Side-chain replacements in a minibinder against a plastocyanin-like domain

The surface covered by the binder ran from a largely nonpolar patch of loops and strands, across a cluster of histidines, to an exposed strand and a nearby tryptophan. It belonged to a plastocyanin-like domain-containing protein from the Terrabacteria group, and the sequence used may represent only one domain of that protein.

Target sequence: MAITLTGGMAEYDWGIDGRRFDMNQPLDGAHEIREGERVRFTITNDTEMWHPFHLHGHTYQHEGGGPRKDTSIILPKQALTVDFDADNPGLWVAHCHNIYHAETGMTTVIGYRA

Starting minibinder, 86 residues: SRFRGFDERRARRMVRAQLRREHEIYLALRRAGVRTEDEVVRVLRRMRVRSVGVPPAEGGPDNAVIVSYFDPEFNTPESFVFELAQ

Predicted complex (target, then binder):
Amino acid sequence: MAITLTGGMAEYDWGIDGRRFDMNQPLDGAHEIREGERVRFTITNDTEMWHPFHLHGHTYQHEGGGPRKDTSIILPKQALTVDFDADNPGLWVAHCHNIYHAETGMTTVIGYRA
Amino acid sequence: SRFRGFDERRARRMVRAQLRREHEIYLALRRAGVRTEDEVVRVLRRMRVRSVGVPPAEGGPDNAVIVSYFDPEFNTPESFVFELAQ
């Protein structure tokens, strides 16, 4: 599952996959996962600044192993591949944890398939 | 229904609820102008937030820490990266 952090200082259009999150329609562009699966995200920072990526309700493991985390810094133009277990049904936020970027639109929702 | 148990209205409430706690903590830390991990911990304690830890944020700026806390509303540990004041 691919997630691309997008935007920049000039346009101030922080978003995910070229979209700015709309709180009035949070399910638009939401990412679907299935309970009981191991989920892989590839998060690409396609911007000129660092972003702390945060996933609610789950802890993930970086590709290659190591301890589980819920927040990771992704440097400009770099990518991060993580895995987590879909073991907590609900509706969960994933976003850049620079609160200003998140409120501008660098936010997505992760939901469990009905 | 595409997502288990959520129409758009319920989804709006859930997203707002998840963001509320981290926003409150973030703003409290910014208002306090915290410069050290000890100052972060003191603010969290004053807010009655259970701190899990405040280690350096590996890969980030030198003044960045990971603020880790427990959110009792969702029964989850949560964290965010915070840049300490000068």
């Amino acid at each position: 599952m691919a997630i691309t952090l997008t935007g920049g200082m000039a346009e101030y259009d922080w978003g995910i996959d070229g979209r700015r999150f709309d709180m009035n329609q949070p399910l638009d562009g939401a990412h679907e996962i299935r309970e009981g699966e191991r989920v892989r995200f590839t998060i690409t920072n396609d911007t000129e600044m660092w972003h702390p990526f945060h996933l609610h309700g789950h802890t993930y493991q970086h590709e290659g192993g190591g301890p589980r985390k819920d927040t990771s810094i992704i440097l400009p133009k770099q990518a991060l591949t993580v895995d987590f277990d879909a073991d907590n049904p609900g509706l969960w936020v994933a976003h850049c944890h620079n609160i200003y970027h998140a409120e501008t639109g660098m936010t997505t929702v992760i939901g469990y398939r009905a | 229904s595409r997502f288990r148990g959520f129409d758009e209205r319920r989804a709006r409430r859930m997203v707002r609820a998840q963001l509320r706690r981290e926003h409150e903590i973030y703003l409290a830390l910014r208002r306090a102008g915290v410069r050290t991990e000890d100052e972060v911990v003191r603010v969290l304690r004053r807010m009655r937030v259970r701190s899990v830890g405040v280690p350096p944020a590996e890969g980030g700026p030198d003044n960045a820490v990971i603020v880790s806390y427990f959110d009792p509303e969702f029964n989850t540990p949560e964290s965010f990266v915070f840049e300490l004041a000068q």

All structures and outcomes here reflect computational predictions of the interface, not laboratory measurements. Initially, the binder's N-terminal loop and first helix lay over target Met23, Leu27, Leu91 and Val93, while its second strand ran past target His54, His56 and Asp70. A script chose the replacements, always applying them to the best design so far.

His23Arg appeared to have no effect on predicted binding. In the first helix, both histidine and arginine rested against target Ile99, and arginine added a salt bridge to target Glu103. That pairing may have been offset by the cost of removing water from the charges. The starting design was retained.

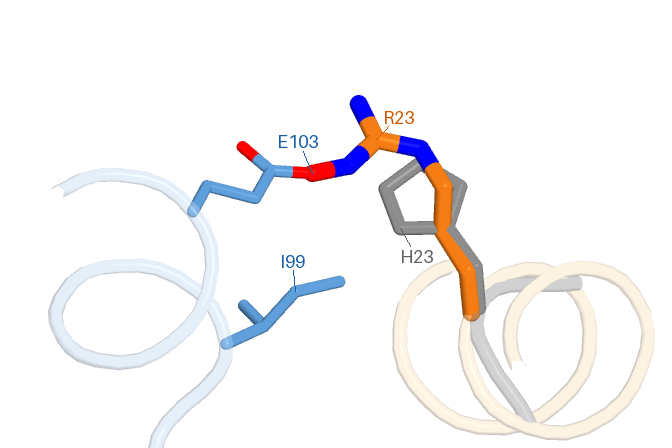
His23Arg beside target Ile99 and Glu103, with the old side chain in gray, the new one in orange and target residues in blue. These views use one predicted model apiece and draw its polar contacts as dashes; a bond that most other predictions lack is treated as absent in the text.

Met14Trp/Val15Met/Val81Trp was evaluated next and gave a looser predicted binder than the starting design. In the first helix, Trp14 added a hydrogen bond to the backbone of target Leu91, while Met15 reached target Leu91 and Val109 but left Phe21. On the binder's second strand, Trp81 lost the valine's contact with target Ile73. The larger side chains may have fitted less well, but none could be blamed individually, and all were discarded.

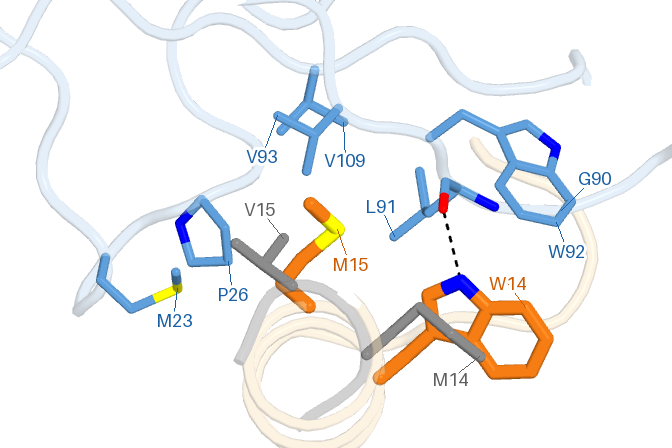
Val15Met and Met14Trp near target Met23, Leu91, Val93 and Val109.

For Phe3Gln/Tyr26Phe/Glu78Phe, the prediction was a setback. Phe3, in the N-terminal loop, had nestled among target Leu27, Ala30, Glu32 and Gly111. Glutamine found no lasting partner, and neighboring binder Arg2 and Arg4 lost backbone hydrogen bonds to the target. Helical Phe26 added contact with target Tyr100, whereas Phe78, on the second strand, gave up the hydrogen bond to target His54. Losses in either the loop or the strand could have explained the result, and the set was dropped.

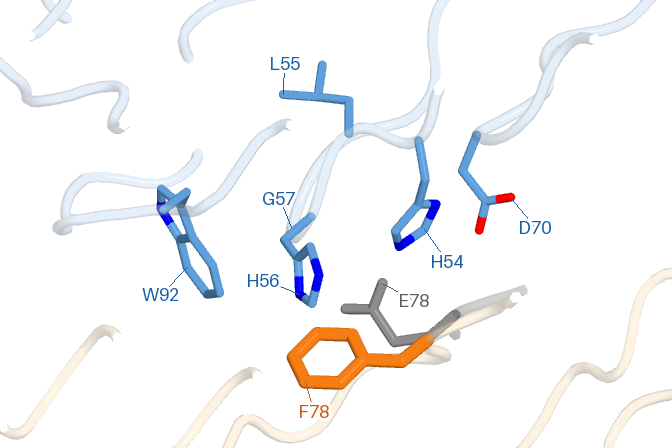
Glu78Phe near target His54, His56, Asp70 and Trp92.

The Phe6Asp/Arg12Pro/Glu78Val design was predicted to be an impaired binder. In the loop, Asp6 lost the ring's packing against target Gly90 and Leu91. Binder Pro12 still touched target Pro26 but no longer Met23 or Asn24, and proline can also distort a helix. Binder Val78 scarcely reached target His54 and His56. Each replacement removed interactions, so their effects could not be separated, and none was kept.

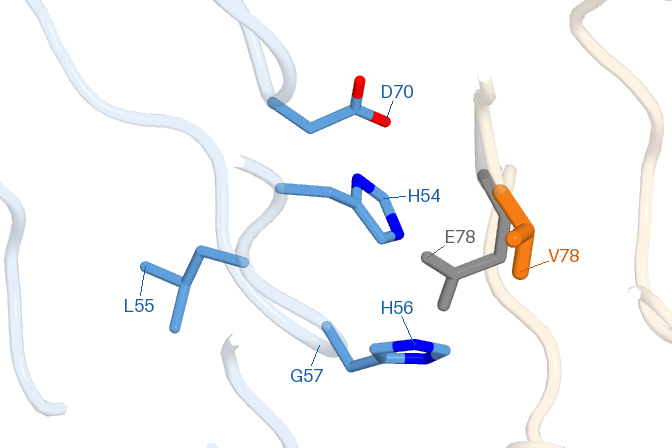
Glu78Val near target His54, His56 and Asp70.

Glu58Arg appeared to leave modelled binding unchanged. Either side chain at this loop position only grazed target Ile73, which probably explained why reversing the charge mattered so little. The starting design remained the best so far.

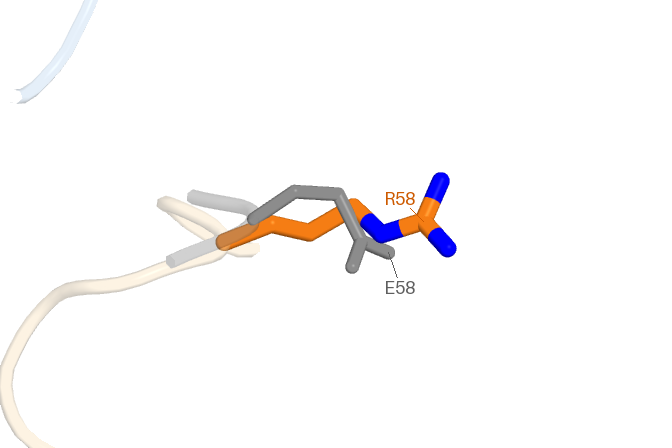
Glu58Arg, with no target residue near enough to be drawn.

Evaluation of Glu8Gln/Gly59Asn/Ala85Pro indicated tighter predicted binding. Glu8, in the first helix, had placed its negative charge near target Asp28. Neutral glutamine, which can both donate and accept hydrogen bonds, instead bonded to target Asp28, Gln25 and the backbone of Leu27. In the binder's loops, Asn59 stayed at the fringe of the interface and Pro85 made no persistent contact, although Glu58 gained a salt bridge to target Lys69. Exchanging repulsion for hydrogen bonds was a plausible cause, but it was not tested alone. All three replacements were carried forward.

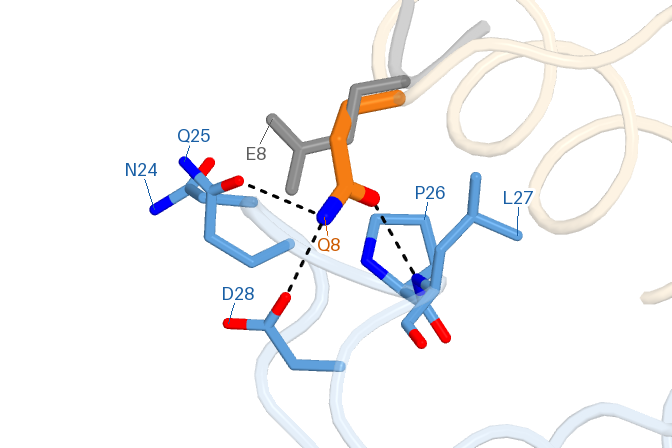
Glu8Gln near target Gln25, Leu27 and Asp28.

For Ser51Val, the computed result was a neutral change. Neither residue at this loop position engaged the target, and the loss of packing between binder Thr76 and target Trp92 carried no evident cost. Serine was retained.

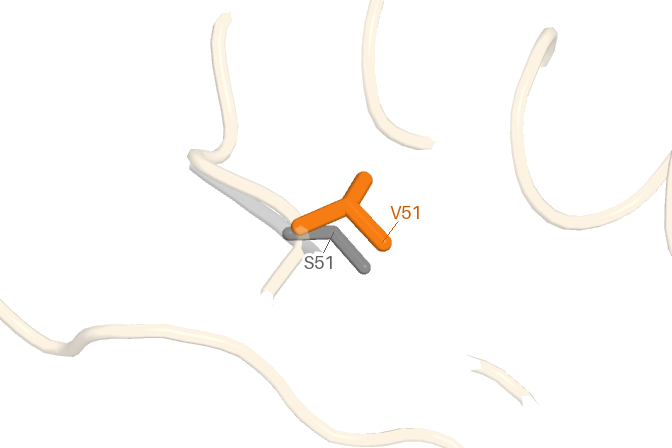
Ser51Val, with no target residue close enough to appear.

The Phe80Ile design was predicted to be an improved binder. Both side chains, on the second strand, lay against target His97. With isoleucine, the flanking binder residues also engaged that histidine, Ser79 through a backbone hydrogen bond and Val81 through packing. Some contacts were lost, including the hydrogen bond from binder Glu22 to the same histidine. The smaller, branched side chain may have let the strand settle more favorably. This became the best design so far.

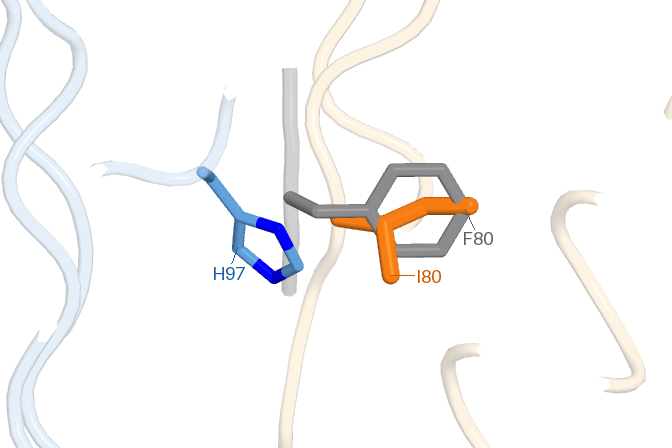
Phe80Ile beside target His97.

Val15Ile appeared to make no difference to predicted binding. The helix residue kept target Met23 and Val93 as partners and exchanged Phe21 for Val109, which suggested an even trade within the nonpolar patch. The design was not adopted.

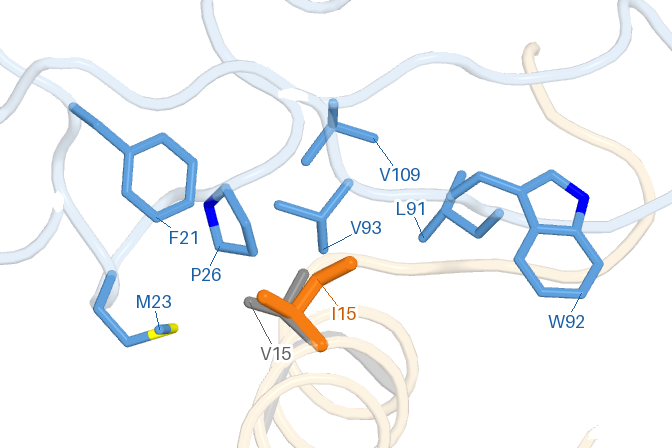
Val15Ile among target Phe21, Met23, Val93 and Val109.

When Glu78Lys was evaluated, it was predicted to bind more loosely than the best design so far. Glutamate had formed hydrogen bonds with target His54, His56 and the backbone of Gly57, whereas lysine only brushed target His56 and Asp70. A positive charge might have seemed a better neighbor for that aspartate, but the glutamate's hydrogen bonds apparently outweighed any repulsion. Glutamate was kept.

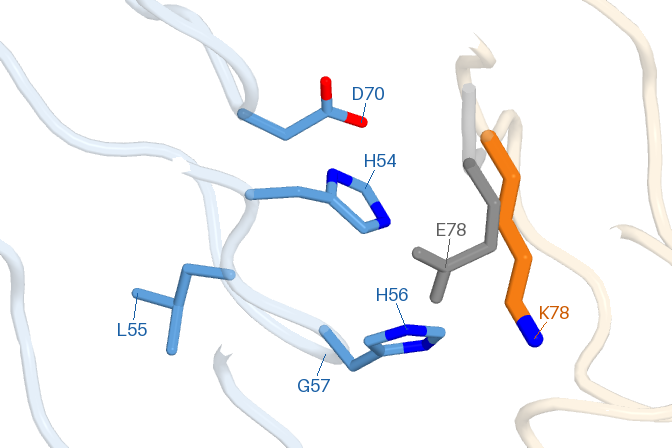
Glu78Lys near target His54, His56, Gly57 and Asp70.

Phe6Trp/Gln8Arg/Ile80Phe amounted to a predicted setback. Binder Trp6 touched target Leu91 but not Gly90, and binder Arg8 lay against target Asn24 and Gln25 without the glutamine's hydrogen bonds. Binder Phe80 still met target His97 but reversed an earlier gain. Binder Arg4 also lost its salt bridge to target Glu35. Any of these changes could have contributed, and the design was set aside.

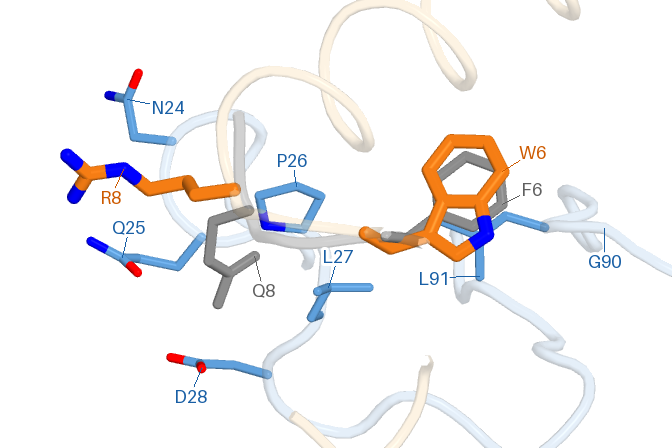
Gln8Arg and Phe6Trp near target Asn24, Gln25, Asp28, Gly90 and Leu91.

The Val41Arg design was computed to be an equivalent binder. This position in the second helix had no stable contact with the target before or after. Added packing elsewhere, of binder Thr76 and Glu78 against target Trp92 and His54 respectively, brought no evident benefit, and valine stayed.

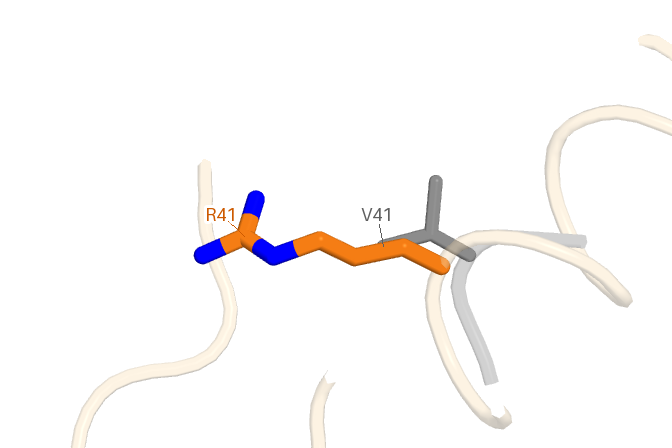
Val41Arg, with no target residue within drawing range.

Ala11Ile/Arg12Tyr/Gln18Glu appeared to impair predicted binding severely. All three lay in the first helix. Ile11 added contact with target Leu91, but Tyr12 lost the arginine's contacts with target Asn24 and Pro26. Binder Gln18 had formed hydrogen bonds with the backbone of target Leu91 and Val93, and these vanished with glutamate, whose charged side chain cannot donate them. An unpaired charge against a nonpolar surface was probably costly, though its share of the loss was unknown. None was retained.

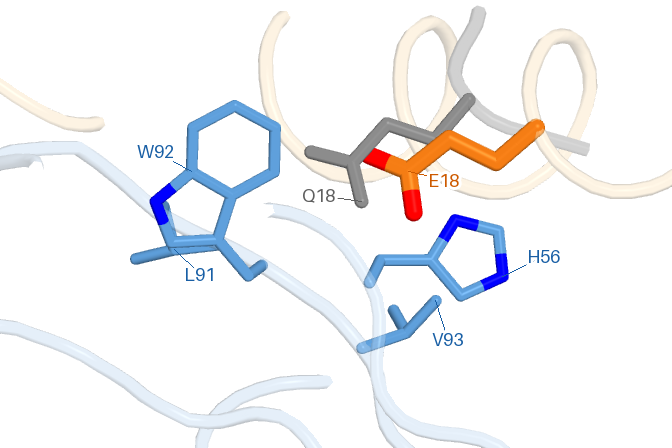
Gln18Glu near target His56, Leu91, Trp92 and Val93.

On evaluation, Phe6Trp/Val15Ile/His23Arg was predicted to bind about as tightly as the best design so far. Binder Trp6 again lost target Gly90, Ile15 traded target Phe21 for Val109, and binder Arg23 paired with target Glu103. The last two replacements had each been neutral alone, so tryptophan also seemed tolerated at position 6. The set was not carried forward.

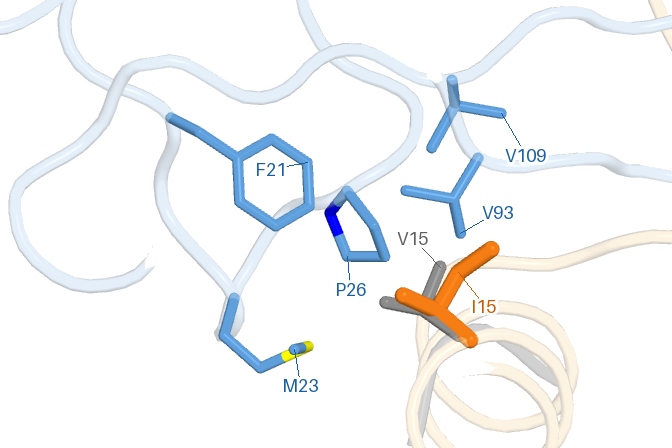
Val15Ile near target Phe21, Met23, Pro26, Val93 and Val109.

For Asp7Leu/Arg16Lys/Glu78Leu, the prediction was a large setback. Binder loop position 7 still only skimmed target Leu27, and helical Lys16 preserved the contact with target Met23. Binder Leu78, however, lost the hydrogen bonds to target His54, His56 and Gly57, and binder Arg2 and Phe3 also shed contacts. This agreed with the other substitutions for Glu78, although the size of the decline could not be assigned to that position alone. The design was discarded.

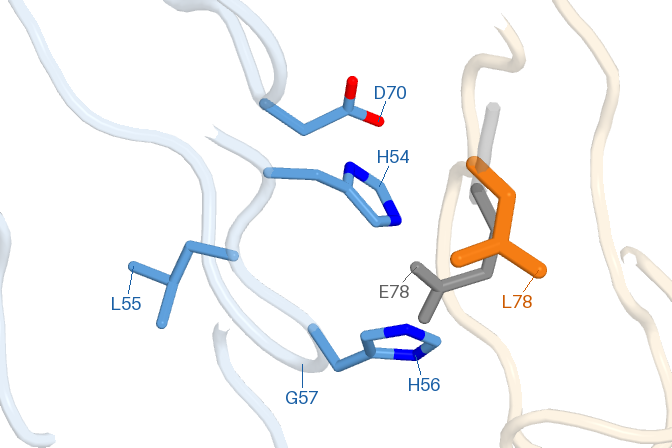
Glu78Leu near target His54, His56, Gly57 and Asp70.

The Val15Ile/Leu44Met/Arg48Gly design was predicted to be an improved binder. Ile15 left target Phe21 and packed against target Met23, Pro26, Val93 and Val109. Binder positions 44, in the second helix, and 48, in a loop, had no lasting target contact before or after, while binder Glu58 gained a hydrogen bond to the backbone of target Ile73. Since Val15Ile alone had been neutral, the contacts did not clearly explain the gain. All three replacements were kept.

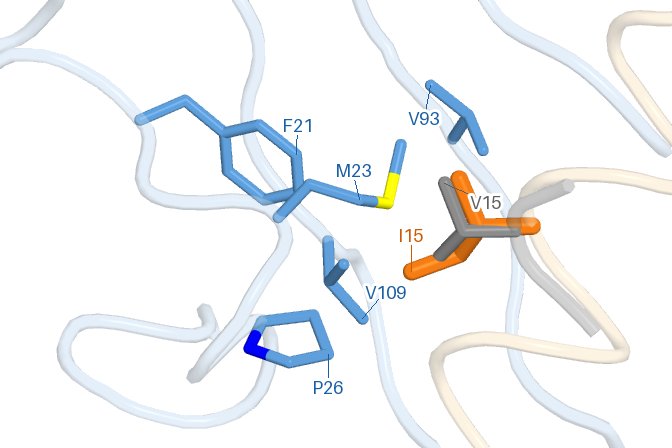
Val15Ile with target Phe21, Met23, Pro26, Val93 and Val109.

This last design was the best overall, combining Glu8Gln/Val15Ile/Leu44Met/Arg48Gly/Gly59Asn/Phe80Ile/Ala85Pro. It was predicted to be far better than the starting design, and its interface was modelled with confidence.

Final sequence: SRFRGFDQRRARRMIRAQLRREHEIYLALRRAGVRTEDEVVRVMRRMGVRSVGVPPAENGPDNAVIVSYFDPEFNTPESIVFELPQ

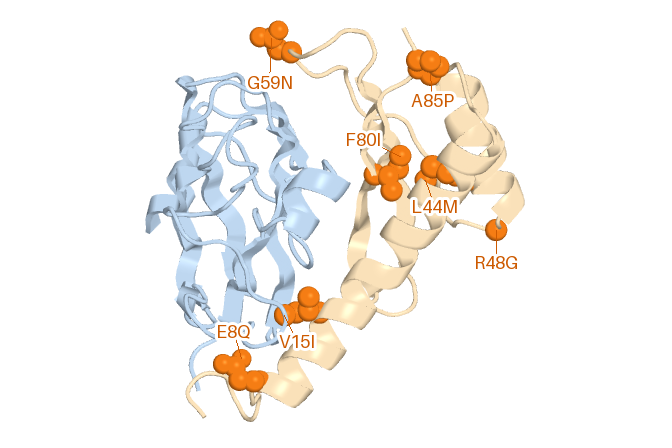
The final complex, with the target in pale blue, the binder in pale orange and side chains that differ from the start as orange spheres.

Overall, the predictions favored nonpolar side chains at binder positions 3, 6 and 15, covering the patch around target Leu27, Leu91 and Val93. Aromatic rings suited the first two, and valine or isoleucine the third. Along the first helix, the favored design used Gln8 to bond with target Asp28, Arg12 to reach the backbone of target Asn24, and Gln18 to bond with the backbone of target Leu91 and Val93. Apart from position 15, these sites were changed only in combination. Binder Glu22 and Ser79 also supplied hydrogen bonds but were never varied.

The clearest predicted preferences lay on the binder's second strand: glutamate at position 78, facing target His54 and His56, and isoleucine over phenylalanine at position 80, against target His97. An extra salt bridge from position 23 and single replacements at or beyond the edge of the interface offered no advantage. The predictions disfavored designs that put polar residues in place of the N-terminal aromatics, charged residues in place of the helix glutamines, or lysine or a nonpolar residue in place of Glu78.